Student: The target is uridine kinase from Cyanobacteriota: MILPIIDAIASQGSFLSNQSAMLVAISGIDASGKGYLAEKIVSMLRQRNLRVASINIDGWLNLPNQRFSQNNPAEHFYHHAIRFDELFTKLVFPLRQFRSISLEMDYAEETARKYRPHHYEFADINIIILEGIFLLKKEFQSYYDLSFWVECSWETALNRAIPRSQEGLSPEATIHAYQTIYFPAQKIHLKRDNPKQAATAIIDNDCDDIFLIE

The starting nanobody, numbered sequentially, is: EVQLVESGGGVVQPGGSLRLSCAASGFTVSDYLMSWVRQAPGKGPEWVSSILKNGRATLYADSVKGRFTISRDNSKNTLYLQMNSLRPEDTALYYCARDNYLSLSGDVSRWFKHSSQGTLVTVSS

Co-folded model of the target and the binder:
Amino acid sequence: MILPIIDAIASQGSFLSNQSAMLVAISGIDASGKGYLAEKIVSMLRQRNLRVASINIDGWLNLPNQRFSQNNPAEHFYHHAIRFDELFTKLVFPLRQFRSISLEMDYAEETARKYRPHHYEFADINIIILEGIFLLKKEFQSYYDLSFWVECSWETALNRAIPRSQEGLSPEATIHAYQTIYFPAQKIHLKRDNPKQAATAIIDNDCDDIFLIE
Amino acid sequence: EVQLVESGGGVVQPGGSLRLSCAASGFTVSDYLMSWVRQAPGKGPEWVSSILKNGRATLYADSVKGRFTISRDNSKNTLYLQMNSLRPEDTALYYCARDNYLSLSGDVSRWFKHSSQGTLVTVSS
């Protein structure tokens, strides 16, 4: 079933390749499987000889002291988790317009307490696959040629998150963070931005591991 | 009230063509992902084709790619399925559906509910 999605992206990406790159967003709640889906899409597009820039926004986190707050932690995380202005203005929009970029930016994953330099090097790309949380905030919805919301239940996402030990936490601490920060922030996003309606399509990923979808 | 009415089915020989129509009322088809789903005798529903919002992208099941074309006419608020090079295995009751969901497995039984009779396509010699 993923092949029809790949065909649609490949068809449009080939059409646009002489002018600008196609921009595709893959979003969903934390631990929804969006990253695994994005990796499969990128791989299958490259097998079709398309030049694909794969961008995971998890390296664009604000540092923990900026993205977390004891005061209204879910609301704060919703607003401050990701350096979206830098992401779009420094990387995504120039790459889409010029199809090539050489760029060094501050990078911080979920376990990082300091920024490290990270180098982005893309040349003559057809397609940008942009993957991460909150990509379908109202102010970003018009940016994308195609956008997909990866649907899964809160229970399924939590069950996937526990073995990952996000941010180096114990299973109990992971459950607590998801229940008090990450899922409530996603509920704020769902209420304010209506990302399921805004997405070009919703991809159901609740029942099976994305690797077993055939 | 949301209503979808399918028409255009019939009996054709293998290699023949049919064009199915889905007249929509109560909503604007361009605002939604629209799909064709079929159900062969004794089988569960099968996803056939989808057209994404604003008609920019079309999706096809591997079994119909190159033979079927999904389209819409916004002035008539109508979805179409042009079926060429029909085969006996295309024999099914065809339904249109409004939804934003795509199943990675192609199984639509979880969220597909039909309240219409659909339109029957029979391909036989």

Tutor: All structures and binding effects here are computed predictions, presumably reasonable guesses, rather than measurements.

Student: The first candidate combines R56K and L59H. The binder's Arg56 hydrogen-bonds through its backbone to target Gln12, and its Leu59 rests against target Pro4. What happens?

Tutor: It is predicted to bind much more weakly than the start, with no reliable bound arrangement. Histidine may suit the nonpolar proline poorly, but the two effects cannot be separated. Both substitutions are dropped.

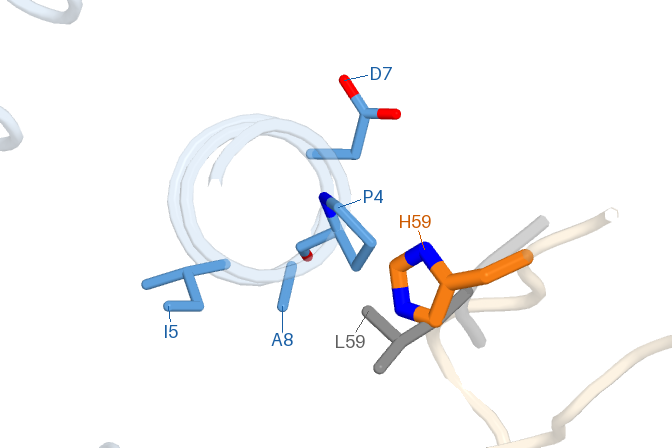
L59H is shown with the old side chain gray, the new one orange, and target Pro4, Ile5, Asp7 and Ala8 blue. Throughout, dashed lines are the polar contacts of just the one model drawn; the text follows the consensus of the predictions, so the two can differ.

Student: What about L33I? The binder's Leu33 only grazes target Ala201.

Tutor: This is expected to enhance affinity. Ile33 settles against Ala201, perhaps because branching nearer the backbone fills the space better. Binder Lys53 also gains a hydrogen bond to the backbone of target Lys196, although binder Arg110 loses its salt bridge to target Asp204. This becomes the best design so far.

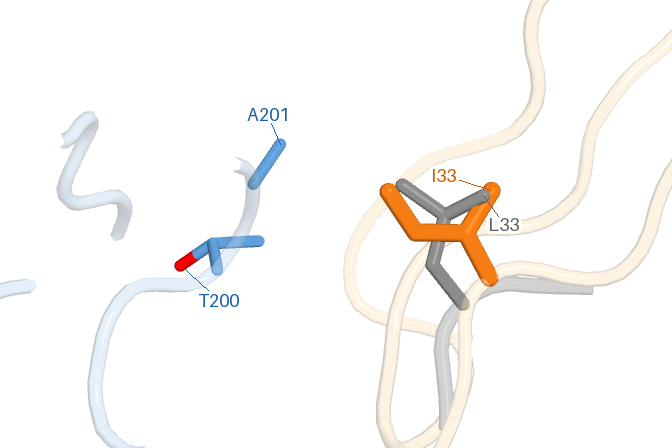
L33I is shown beside target Thr200 and Ala201.

Student: Binder Asn100 shares a backbone hydrogen bond with target Ile202. How does N100L fare?

Tutor: Tighter binding is predicted, so it is carried forward with L33I. Leu100 keeps that bond and adds nonpolar contact with Ile202, suggesting that its shape suits this target strand. Next door, binder Tyr101 gains a hydrogen bond to target Glu151.

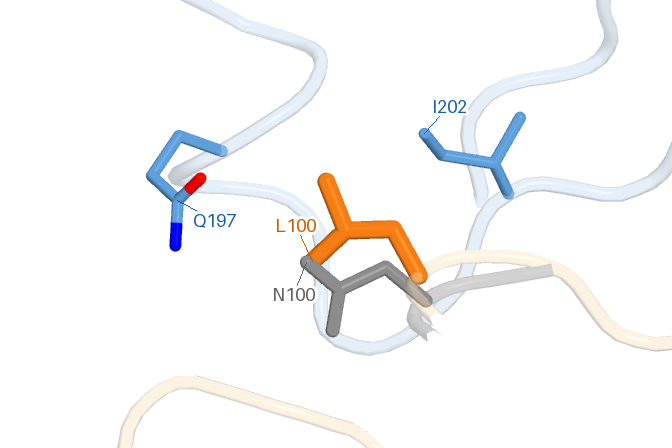
N100L is shown with target Gln197 and Ile202.

Student: And G106E, where the binder's glycine just brushes target Met1?

Tutor: That is expected to reduce affinity, so glycine stays. Glutamate hardly reaches Met1 either, while binder Leu102 loses contact with Met1, and binder Leu104 with target Ile2 and Ile210. Glycine may permit a loop shape that seats both leucines.

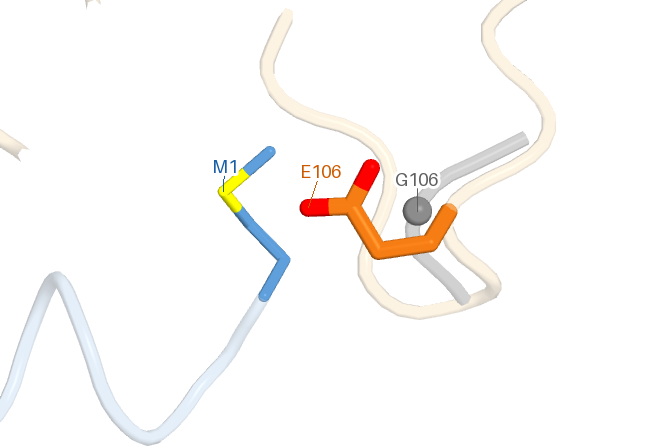
G106E is shown near target Met1.

Student: Next come R56F and A57M together. Binder Arg56 now hydrogen-bonds to target Gln12 and the backbones of Tyr144 and Asp145, and leans on Thr200. Binder Ala57 skims target Ala8, Gln12 and Leu146.

Tutor: Predicted affinity is essentially unchanged, and neither is kept. Phe56 finds no lasting contact, while Met57 nestles against target Ala8, Ile9 and Leu146. The added nonpolar contact may offset the lost hydrogen bonds.

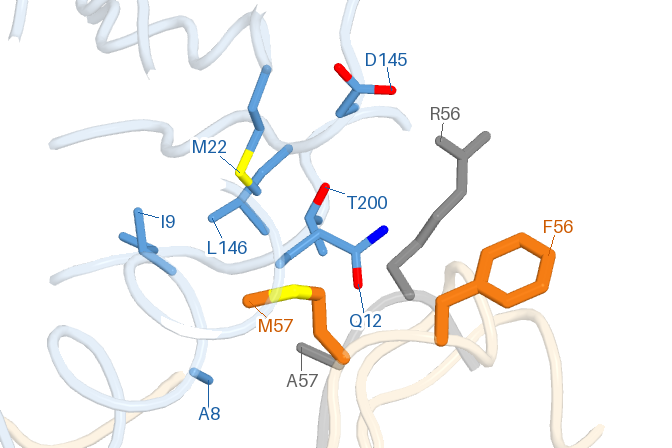
R56F and A57M are shown with target residues including Ala8, Ile9, Gln12, Leu146 and Thr200.

Student: What does L100T do? Binder Leu100 has both a backbone bond and side-chain contact with target Ile202.

Tutor: It is expected to reduce affinity sharply relative to the best design so far. Thr100 scarcely meets Ile202, and binder Tyr101 loses its bond to target Glu151. Threonine's short, branched side chain probably cannot fit as leucine does.

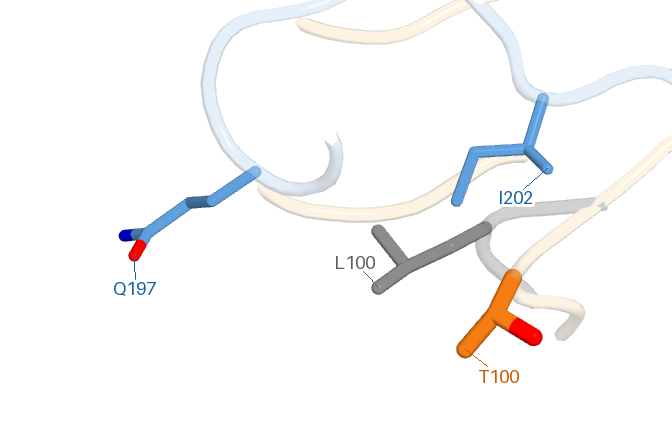
L100T is shown beside target Gln197 and Ile202.

Student: And L100I, replacing that same leucine against target Ile202?

Tutor: Much weaker binding is predicted. Ile100 retains both interactions with Ile202, so they don't explain the drop. Branching beside the backbone may shift the loop, since binder Leu104 loses its backbone bond to target Met1 and its contact with target Ile213.

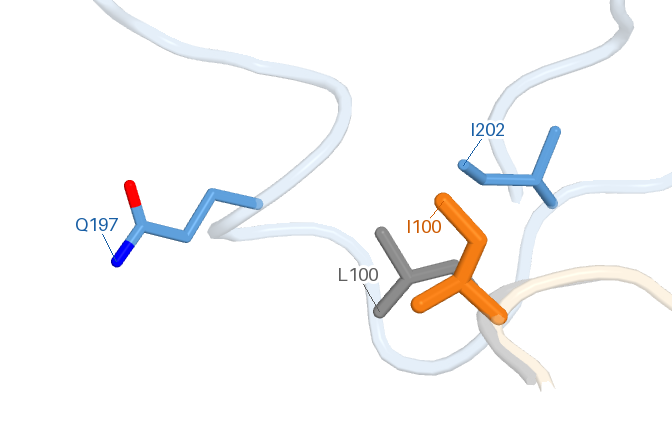
L100I is shown with target Gln197 and Ile202.

Student: Binder Lys53 hydrogen-bonds to the target backbone at Lys196, Gln197 and Ala199, and lies along Ala199 and Thr200. What follows from K53L?

Tutor: The candidate is predicted to bind far more weakly, and its position on the target becomes uncertain. Lysine's amine probably anchors the binder to carbonyl oxygens where a target helix ends, something leucine cannot do.

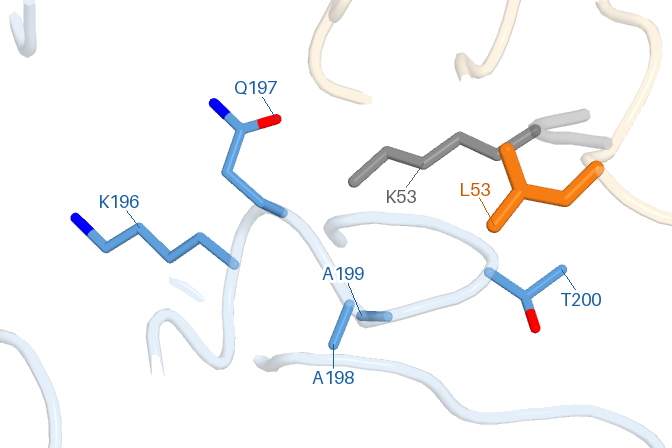
K53L is shown with the target stretch from Lys196 to Thr200.

Student: How about R56T? That arginine reaches target Gln12, Tyr144, Asp145 and Thr200.

Tutor: It is expected to reduce affinity. Thr56 preserves only the bond from its own backbone to Gln12. Its side chain seems too short to reach the target loop holding Tyr144 and Asp145.

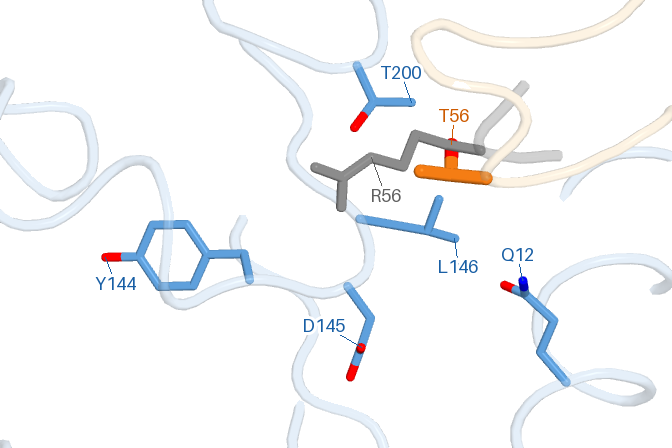
R56T is shown with target Gln12, Tyr144, Asp145, Leu146 and Thr200.

Student: L59D changes a binder leucine that now sits against target Pro4 and Ile5. What is the prediction?

Tutor: Far weaker binding is expected, and no dependable complex emerges. Burying a carboxylate against this nonpolar part of the helix is probably costly, and nearby target Asp7 may repel it.

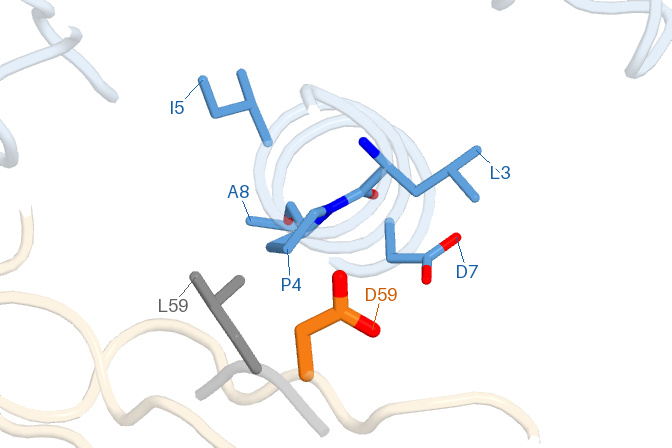
L59D is shown among target Leu3, Pro4, Ile5, Asp7 and Ala8.

Student: What if L100F replaces the leucine lying against target Ile202?

Tutor: That substitution is expected to reduce affinity greatly. Phe100 holds no consistent contact with the target, even through its backbone. The rigid ring may be too bulky to let the loop approach the strand.

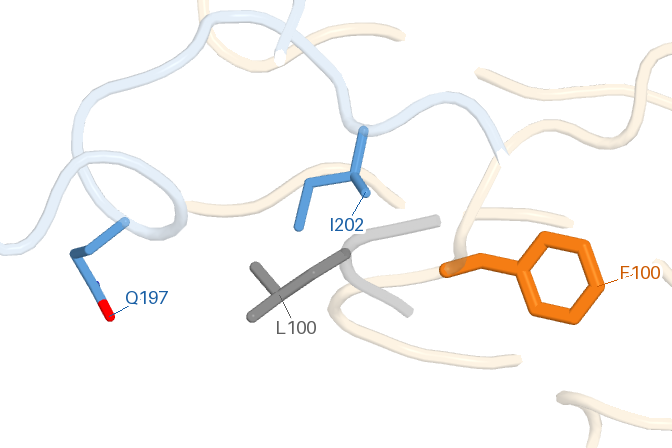
L100F is shown near target Gln197 and Ile202.

Student: And R56G, at the arginine touching target Gln12, Tyr144, Asp145 and Thr200?

Tutor: This candidate is predicted to bind more weakly. Gly56 maintains none of those contacts, and binder Lys53 loses its bond to target Lys196. As with threonine, the lack of a long hydrogen-bond donor is a plausible cause.

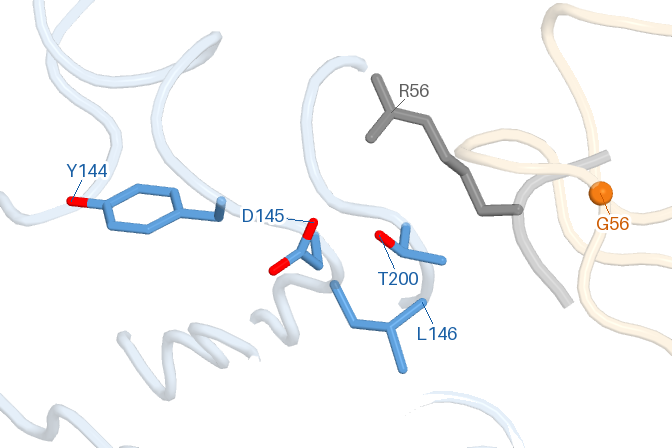
R56G is shown with target Tyr144, Asp145, Leu146 and Thr200.

Student: Now D31H comes with L102A. Binder Asp31 bonds through its backbone to target Gln197. Binder Leu102 contacts target Met1, Ile5 and Ala201, and pairs backbones with Ile202.

Tutor: Together they are expected to reduce affinity substantially, leaving no trustworthy placement of the binder. Alanine could leave a gap where leucine bridges the target's N-terminus and strand, but D31H may also contribute.

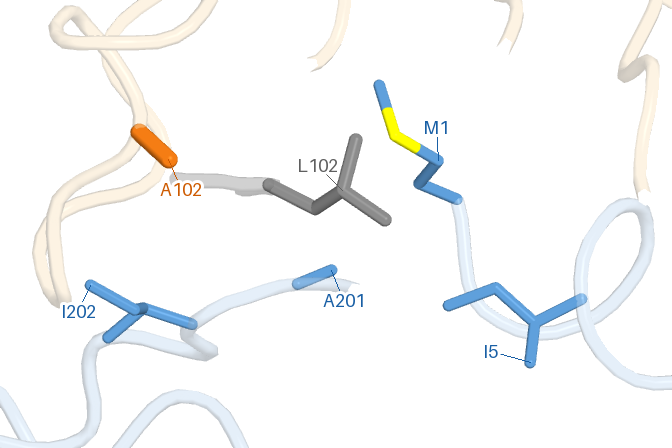
L102A is laid onto the earlier design's pose beside target Met1, Ile5, Ala201 and Ile202.

Student: What does L100H do to the leucine's backbone bond and side-chain contact with target Ile202?

Tutor: The prediction is much weaker binding. His100 still touches Ile202, but the backbone bond disappears. A flat, polar ring may hold the main chain out of alignment.

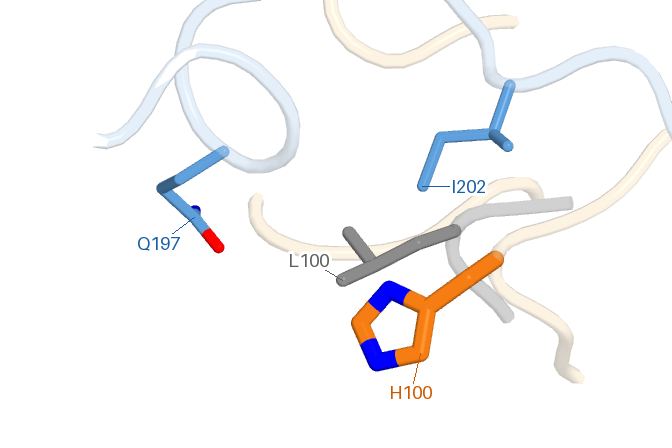
L100H is shown beside target Gln197 and Ile202.

Student: Binder Tyr101 hydrogen-bonds to target Glu151 and presses against it, Ile202 and Asp204. How does Y101L compare?

Tutor: It is predicted to bind far more weakly. Leu101 still meets Ile202 and Asp204 but loses Glu151 entirely, suggesting that this carboxylate needs a polar partner. The best design so far still carries just L33I and N100L.

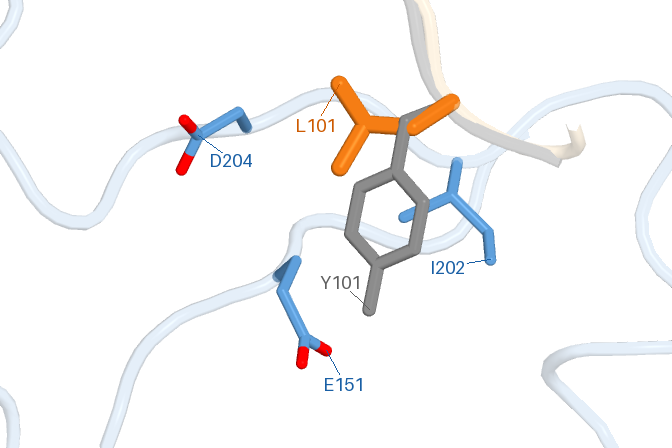
Y101L is shown with target Glu151, Ile202 and Asp204.

Student: What about R56K with Y101R? The arginine contacts target Gln12, Tyr144, Asp145 and Thr200, and the tyrosine target Glu151, Ile202 and Asp204.

Tutor: The pair is expected to enhance affinity, and both are kept. Arg101 forms a salt bridge with Glu151 and stays against Ile202, though it leaves Asp204. Lys56 retains the old contacts except Asp145. Binder Leu100 loses its side-chain contact with Ile202. The new charge pairing may drive the gain, but neither substitution appears alone, so the credit cannot be assigned.

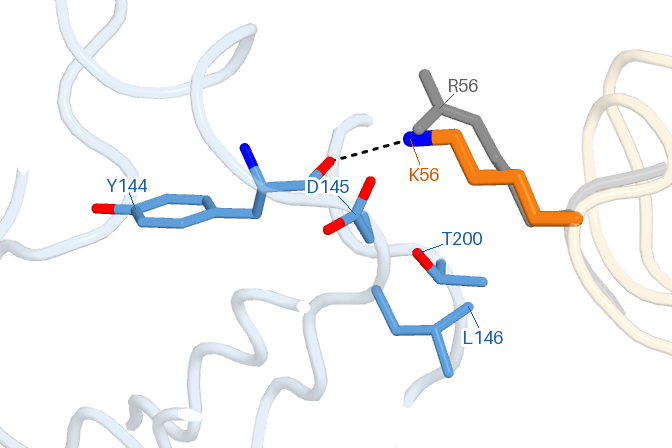
R56K is shown with target Tyr144, Asp145, Leu146 and Thr200.

Student: Which design is best overall?

Tutor: The one carrying L33I, R56K, N100L and Y101R, which is predicted to bind much more tightly than the start, with a confidently modelled interface: EVQLVESGGGVVQPGGSLRLSCAASGFTVSDYIMSWVRQAPGKGPEWVSSILKNGKATLYADSVKGRFTISRDNSKNTLYLQMNSLRPEDTALYYCARDLRLSLSGDVSRWFKHSSQGTLVTVSS

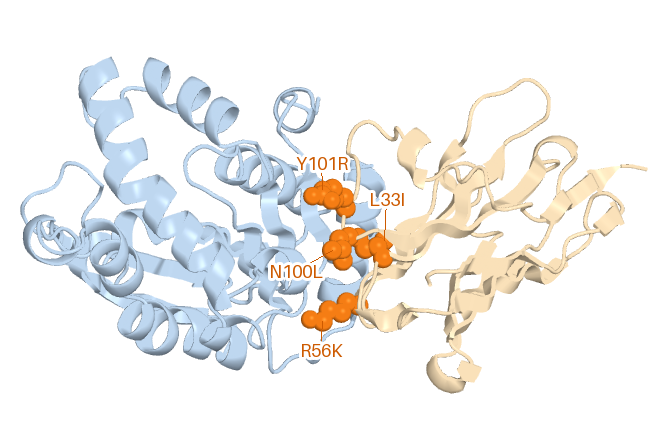
The final complex is shown with the target pale blue, the binder pale orange, and side chains that differ from the start as orange spheres.

Student: So what does this target want from a binder?

Tutor: The predictions favor a loop whose backbone pairs with target Ile202 through binder positions 100 and 102. Leucine is preferred at 100, and 101 suits a long donor, such as arginine, facing target Glu151.

They also favor nonpolar cover for the target's N-terminal region and neighboring strand, supplied by binder Ile33, Trp47, Leu59, Leu102 and Leu104. Long, positive side chains at binder 53 and 56 reach the target's backbone oxygens. Binder Lys65 pairs with target Asp7, though like Trp47 and Leu104 it is never varied.

On the binder, the predictions argue against rings or beta-branched residues at 100, leucine at 53 or 101, small residues at 56, aspartate at 59 and glutamate at 106.